Engineer: The target is the sulfur carrier protein ThiS from Pseudomonadota: MNISINGEAREFDAPLTLLDLINLLELKGKRIAIEQNGEIVPKSQHGTTFLNEGDVLEMVVAVGGG

The starting antibody Fv, numbered sequentially along each chain, is: VH: QVQLVQSGAEVKKPGSSVKVSCKASGYTSSGPGIHWVRQAPGQGLEWMGIIILISGATYYNQRFKGRVTITADESTSTAYMELSSLRSEDTAVYYCARKPYEGRGLAYWGQGTLVTVSS VL: DIVMTQTPLSLSVTPGQPASISCRSSQSLVGINGKSSLHWYLQKPGQSPQLLIYKVSNRASGVPDRFSGSGSGTDFTLKISRVEAEDVGVYYCMQTLQNPLTFGQGTKLEIK

A model of the two together, with the target as the first chain:
Amino acid sequence: MNISINGEAREFDAPLTLLDLINLLELKGKRIAIEQNGEIVPKSQHGTTFLNEGDVLEMVVAVGGG
Amino acid sequence: QVQLVQSGAEVKKPGSSVKVSCKASGYTSSGPGIHWVRQAPGQGLEWMGIIILISGATYYNQRFKGRVTITADESTSTAYMELSSLRSEDTAVYYCARKPYEGRGLAYWGQGTLVTVSS
Amino acid sequence: DIVMTQTPLSLSVTPGQPASISCRSSQSLVGINGKSSLHWYLQKPGQSPQLLIYKVSNRASGVPDRFSGSGSGTDFTLKISRVEAEDVGVYYCMQTLQNPLTFGQGTKLEIK
């Protein structure tokens, strides 16, 4: 399964949720904003939102931003 | 080194079930899924499905229509494939396999488990 | 489902001669990065499949350079420049673009 993350193509097994992706990228516990195909996905939905072939993700890790 | 070690050969009667295990040992530089592939004698490779170890999420090849159940024990890095309502045409070698993390196809294969279904 | 079709299904080759195997997919295997998710395997007699070529043209570790792959989109080729006795077995193409993962029917390579 091929997706884009912040403009970079990445390949993963499927099925994966956004939470699975966060864990695979070693971002667990960080404040992360995710847009999937132009739609913001709230943190409460990361564990139930699946990735699909060709998805375009924008992932932003909050650093020091109060 | 990644190793996939499967349970031993089994002889089963029609109508029964079989459960094959696959233990991933050593390193986890591979992707999060354990895939299952079977091969009937003299036939090609047939992908059966996948389980994602950390979530338990599965995807099954529709050709098996609910006869296949794939489960996992994340604490032991072991996946299990159960095939129910066995028929003689289910006689095959069953493989588990994994992709590298960067998705270079199924690079890591178990040794295979022969399941013979005969009356 | 993406159907993978190999030709020929059987191939008999004199040692030292080249061999070529074709694989076609029922739809494009090109991902969003412009690369095709097509891989080649060899299954030697009595063994598990082994990865030969990943992503069309990349040799897996330990695979001799007499093996090469080419193609794009829906049309792919595996070539062996000089067949050796150890190359005997069944060759499979496989796609990883989408579930279910699917294999070609296999091409049996024999020595003449």
């Amino acid at each position: 399964m091929n997706i884009s993350i912040n403009g970079e193509a990445r390949e993963f097994d499927a099925p994966l949720t956004l939470l699975d992706l966060i864990n695979l990228l070693e971002l667990k516990g960080k404040r992360i904003a995710i847009e999937q195909n132009g739609e913001i996905v709230p943190k409460s939905q990361h564990g139930t939102t699946f990735l699909n072939e060709g998805d375009v993700l924008e992932m932003v890790v909050a650093v020091g931003g109060g | 080194q990644v190793q996939l070690v499967q349970s031993g050969a089994e002889v089963k009667k029609p109508g029964s079930s079989v459960k094959v295990s696959c233990k991933a040992s050593g390193y986890t530089s591979s992707g999060p899924g354990i895939h299952w592939v079977r091969q009937a004698p003299g036939q090609g490779l047939e992908w059966m499905g996948i389980i994602i170890l950390i979530s338990g999420a599965t995807y099954y090849n529709q050709r098996f229509k609910g006869r296949v159940t794939i489960t996992a024990d994340e604490s032991t890095s072991t996946a299990y494939m159960e095939l129910s309502s066995l028929r003689s045409e289910d006689t095959a070698v069953y493989y588990c396999a994994r992709k590298p993390y960067e998705g270079r196809g199924l690079a890591y294969w178990g040794q295979g488990t022969l399941v013979t279904v005969s009356s | 489902d993406i159907v993978m079709t190999q030709t020929p299904l059987s191939l008999s080759v004199t040692p030292g001669q080249p061999a070529s195997i074709s694989c076609r997919s029922s739809q494009s295997l090109v991902g969003i990065n412009g690369k095709s998710s097509l891989h080649w395997y060899l299954q030697k007699p009595g063994q598990s499949p082994q990865l030969l070529i990943y992503k069309v043209s990349n040799r897996a570790s330990g695979v001799p350079d007499r093996f090469s792959g080419s193609g794009s989109g829906t049309d792919f080729t595996l070539k062996i420049s000089r067949v050796e006795a150890e190359d005997v077995g069944v060759y499979y193409c496989m796609q990883t673009l989408q579930n279910p993962l699917t294999f070609g029917q296999g091409t049996k390579l024999e020595i003449k």

How does it sit?

Analyst: Every structure and binding outcome here is computed from a modeled interface, not measured. Target D13 hydrogen-bonds with heavy-chain H35 and the G33 backbone, and forms a salt bridge with heavy-chain K99. CDR-H2 lies against target D13 to L16 and N23, while the light chain reaches target N2 to S4, E11 and A14.

Engineer: Take heavy-chain G31I+I52Y+Y101N+E102A. The old residues, respectively, graze target D13, contact P15 and L16, contact L24, and graze E11. Is weaker binding predicted?

Analyst: Yes, far weaker binding is predicted. No reliable pose emerges, so the contacts cannot single out a cause.

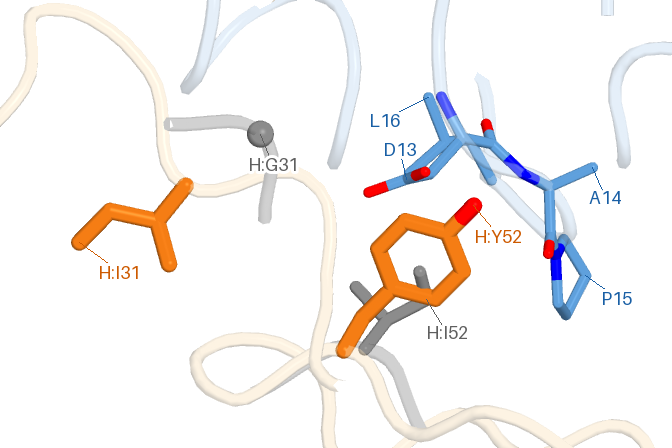
Heavy-chain I52Y+G31I laid onto the earlier pose near target D13 to L16, with old side chains gray, new ones orange and target residues blue. Only one of the repeated predictions is pictured each time, with dashes for its possible hydrogen bonds; some don't hold up in repeat predictions, and the text doesn't count them.

Engineer: From the start again, take heavy-chain I52T+L53P+A57Y with light-chain G31A. Heavy-chain I52 meets target P15 and L16, L53 has no stable partner, and A57 grazes target P15; light-chain G31 grazes target E53. Is this likely to be stickier?

Analyst: Yes, it is predicted to be far stickier and becomes the best design so far. Heavy-chain T52 fits against target D13 to P15 and hydrogen-bonds to the P15 backbone. Heavy-chain P53 meets target L16 and L24, heavy-chain Y57 covers target P15, T17 and F50, and light-chain A31 meets target N2. Pairing a backbone group while burying more surface probably helps, though no mutation is isolated.

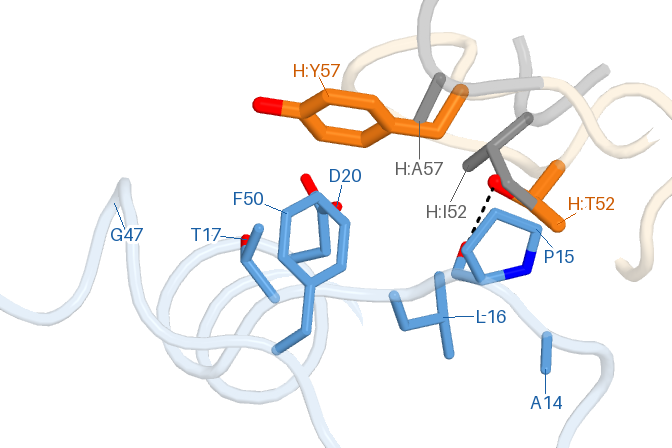
Heavy-chain I52T+A57Y near target A14 to T17, D20 and F50.

Engineer: On that design, light-chain N33 rests on target A9, and light-chain S37 skims target N2. In your view, does light-chain N33D+S37N make it stick better?

Analyst: Yes, predicted binding improves, and both mutations carry forward. Light-chain D33 only brushes target A9, and N37 brushes target N2 and E11, so the contacts do not explain the gain.

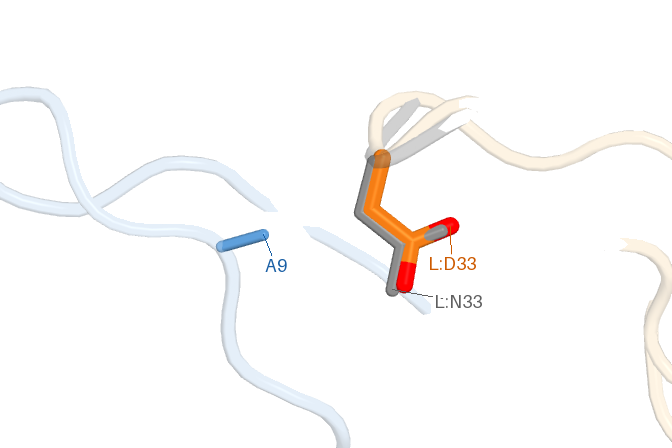
Light-chain N33D beside target A9.

Engineer: Heavy-chain T52 lies along target D13 to P15, bonded to the backbone. Say whether T52I hurts or helps.

Analyst: It hurts predicted binding greatly and leaves no dependable pose. Isoleucine is larger and lacks the hydroxyl, and either could matter.

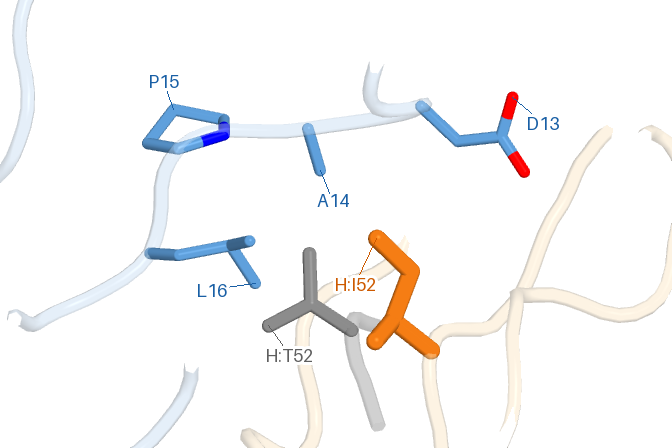
Heavy-chain T52I beside target D13 to L16.

Engineer: Is the heavy-chain T52W variant, replacing that same threonine, expected to bind less well than the best design so far?

Analyst: Yes, much weaker binding is expected, with no trustworthy pose. The bulky ring probably cannot fit against the target loop.

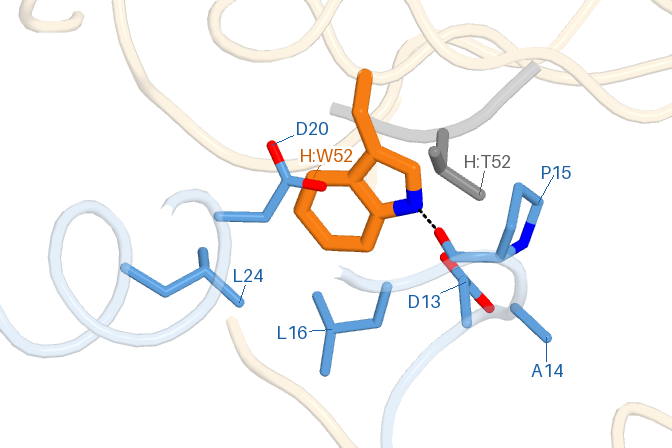
Heavy-chain T52W near target D13 to L16, D20 and L24.

Engineer: Heavy-chain K99 forms salt bridges with target E11 and D13, while heavy-chain A107 has no lasting contact. Is K99R+A107L likely to make the binder stickier?

Analyst: No, predicted binding is about unchanged, and the pair is not kept. Arginine preserves the charge and both bridges, and leucine finds no stable partner.

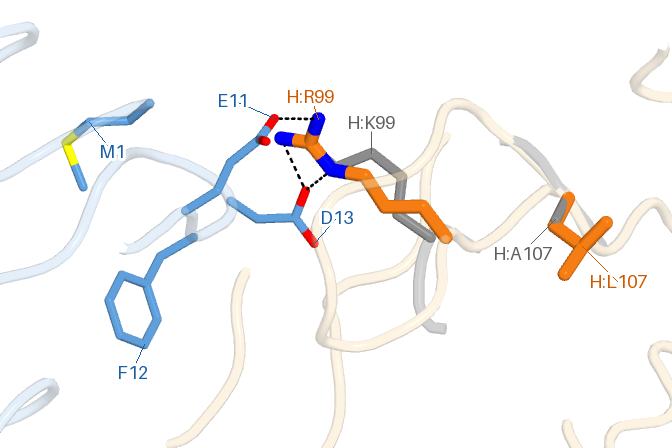
Heavy-chain K99R+A107L with target M1 and E11 to D13.

Engineer: Does heavy-chain A107L alone, at that noncontacting position, make it stick better?

Analyst: Yes, modeled binding improves, making this the best design so far. Leucine still makes no steady contact, so its effect is presumably indirect. Heavy-chain Y59 now meets target P15, heavy-chain K99 bonds to the target F12 backbone, and heavy-chain Y101 meets target E11. Heavy-chain E102 loses its salt bridge to target R10 and its packing against R10 and E11. By comparison, K99R seems to cancel the benefit.

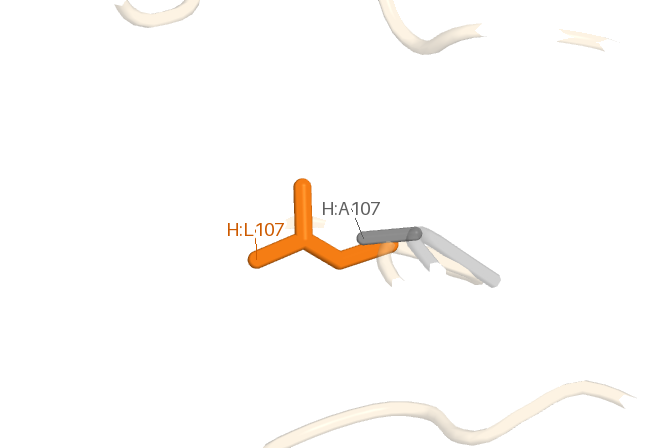
Heavy-chain A107L, with no target residue close enough to draw.

Engineer: Heavy-chain T52 and Y59 both touch target P15, the threonine also bonding to its backbone. Say whether T52S+Y59R hurts or helps.

Analyst: It hurts badly in the prediction, and no convincing pose forms. Serine keeps a hydroxyl, but the lost methyl, lost ring or added charge could each be responsible.

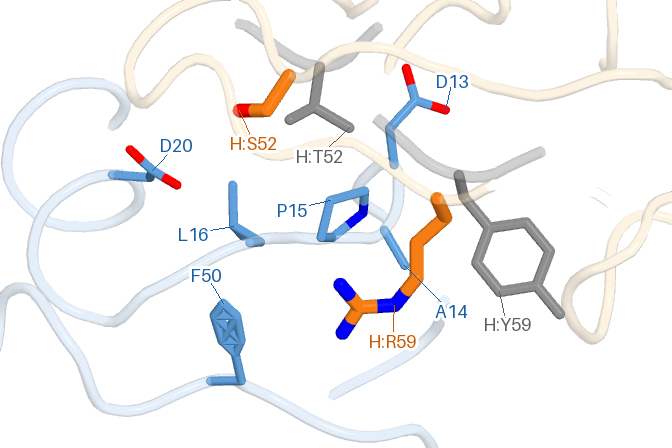
Heavy-chain T52S+Y59R near target D13 to L16, D20 and F50.

Engineer: Heavy-chain Y59M changes only that tyrosine on target P15. Is weaker binding expected?

Analyst: Yes, far weaker binding is predicted. Methionine still touches target P15, but heavy-chain T52 loses target D13. Aromatic rings stack well on proline, and a flexible chain may be a poor substitute.

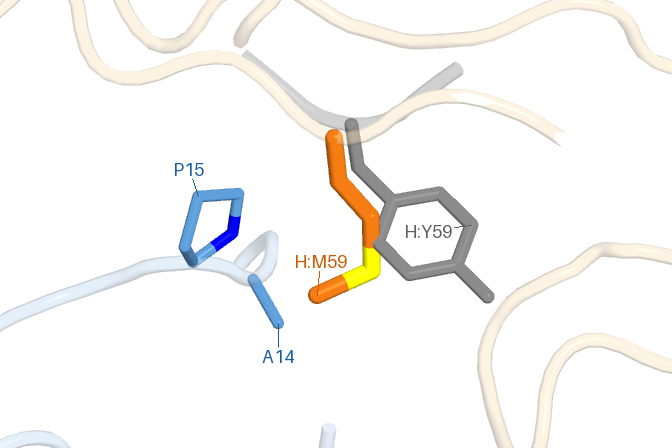
Heavy-chain Y59M beside target A14 and P15.

Engineer: Heavy-chain T52 holds the target P15 backbone, and light-chain A31 touches target N2. Is heavy-chain T52V with light-chain A31S likely to be stickier?

Analyst: No, it is predicted to be far less sticky. The serine hydrogen-bonds to target N2, but the pose shifts: valine keeps only target D13 and A14, and heavy-chain P53 leaves target L16 and L24. Valine resembles threonine in shape, so the missing hydroxyl is a plausible cause, though it is not isolated.

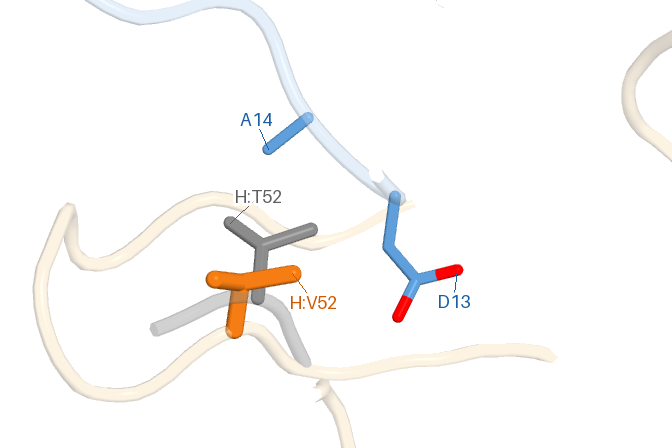
Heavy-chain T52V near target D13 and A14, with the old binder laid onto the new pose.

Engineer: Heavy-chain I50 touches target D13, and heavy-chain K99 engages target E11, D13 and the F12 backbone. In your view, does I50L+K99V improve predicted binding?

Analyst: No, predicted binding is far worse, without a reliable pose. Removing the positive charge between two acidic residues probably costs, though I50L may contribute.

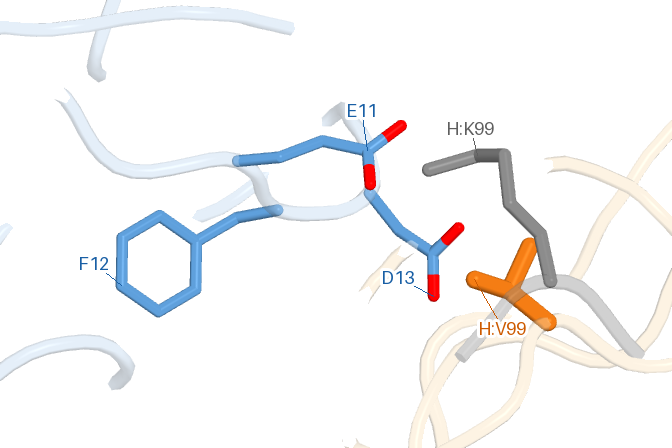
Heavy-chain K99V laid onto the earlier pose near target E11, F12 and D13.

Engineer: Heavy-chain P53L+K99R replaces that lysine and the proline resting on target L16 and L24. Say whether it hurts or helps.

Analyst: It hurts modeled binding. Leucine makes no lasting contact, and arginine keeps both salt bridges but loses the bond to target F12. Heavy-chain contacts with target P15, D20 and N23 also drop away, perhaps because proline helps shape CDR-H2.

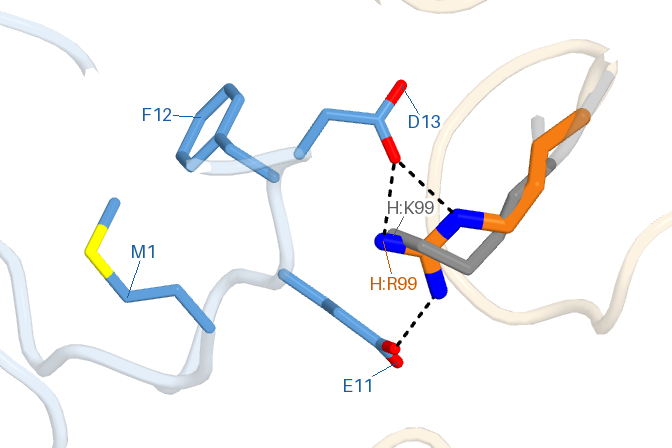
Heavy-chain K99R with target M1 and E11 to D13.

Engineer: Consider heavy-chain I54D+Y101H with light-chain D33W+N99W. Heavy-chain I54 touches target D20, N23 and L24, and Y101 lines target E11 to D13, bonding to D13. Light-chain D33 grazes target A9, and N99 bonds to the target A14 backbone. Is weaker binding predicted for this variant?

Analyst: Yes, far weaker binding is expected, and no credible pose results. An acid near target D20 or crowding by the tryptophans could be at fault.

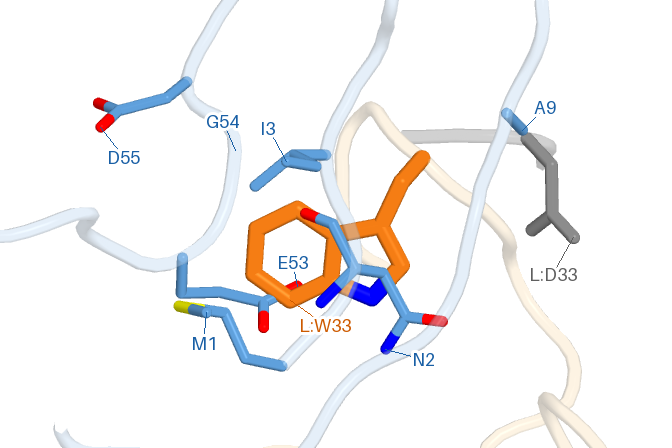
Light-chain D33W laid onto the earlier pose near target M1 to I3, A9 and E53 to D55.

Engineer: In the heavy chain, T52 holds the target P15 backbone, Y57 covers target P15, T17 and F50, and K99 and Y101 engage target E11 to D13. Is T52I+Y57N+K99R+Y101E likely to be stickier?

Analyst: No, it is expected to be less sticky. Isoleucine lies along target D13 to L16 without the backbone bond, arginine keeps the salt bridges, and glutamate has no stable contact. Asparagine bonds to target D20 and the P15 backbone, which may be why the loss is milder than with T52I alone.

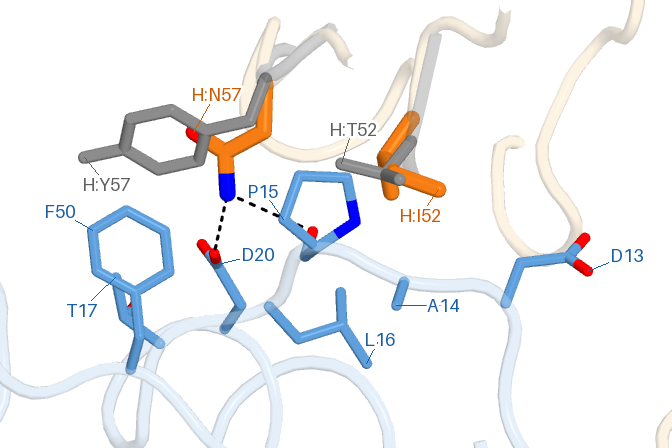
Heavy-chain T52I+Y57N near target D13 to T17, D20 and F50.

Engineer: Does heavy-chain Y57E, replacing just the ring over target P15, T17 and F50, make it stick better?

Analyst: No, computed binding is far worse. Glutamate still touches target P15 and F50 but sits near target D20. Charge repulsion may unsettle the loop, since heavy-chain T52 also loses its backbone bond.

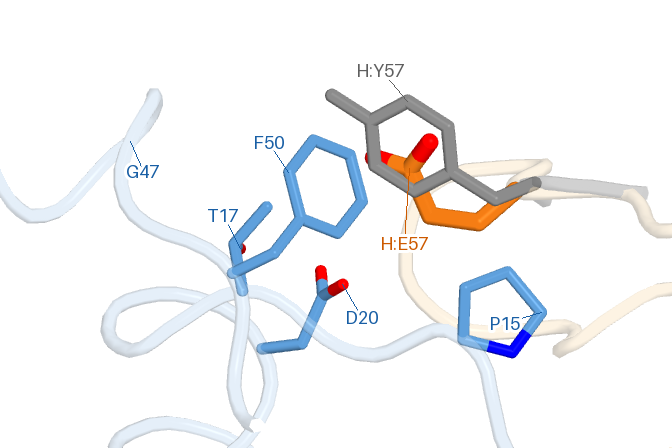
Heavy-chain Y57E near target P15, T17, D20 and F50.

Engineer: Which design is best overall?

Analyst: The one carrying heavy-chain I52T+L53P+A57Y+A107L and light-chain G31A+N33D+S37N. It has a confidently modeled interface and is predicted to bind far better than the start: VH: QVQLVQSGAEVKKPGSSVKVSCKASGYTSSGPGIHWVRQAPGQGLEWMGIITPISGYTYYNQRFKGRVTITADESTSTAYMELSSLRSEDTAVYYCARKPYEGRGLLYWGQGTLVTVSS VL: DIVMTQTPLSLSVTPGQPASISCRSSQSLVAIDGKSNLHWYLQKPGQSPQLLIYKVSNRASGVPDRFSGSGSGTDFTLKISRVEAEDVGVYYCMQTLQNPLTFGQGTKLEIK

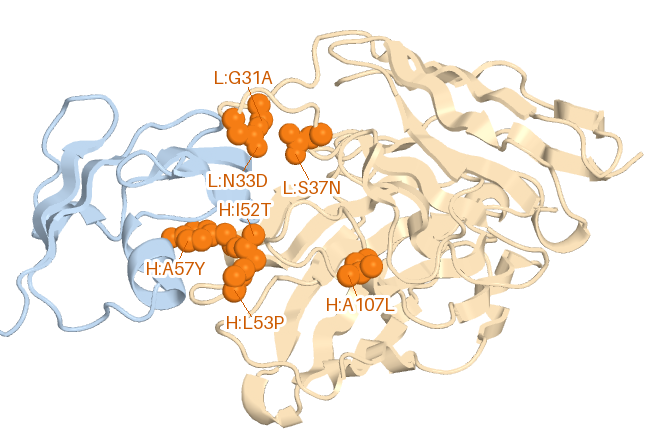
The final complex, with the target pale blue, the binder pale orange and side chains that differ from the start as orange spheres.

Engineer: What does this target want from a binder?

Analyst: Around target P15, the predictions favor a compact hydrogen-bonding threonine at heavy-chain 52 and aromatic rings at 57 and 59. Target L16 and L24 suit nonpolar partners such as heavy-chain P53 and I54, though neither is tested alone. Acidic target E11 and D13 favor lysine at heavy-chain 99, supported by heavy-chain H35 and Y101. Heavy-chain L107 and the light-chain D33 and N37 pair are favored despite little or no direct contact.

The predictions argue against bulky or purely nonpolar residues at heavy-chain 52, giving up the rings on target P15, placing negative charge near target D20 and, less certainly, removing the positive charge at heavy-chain 99.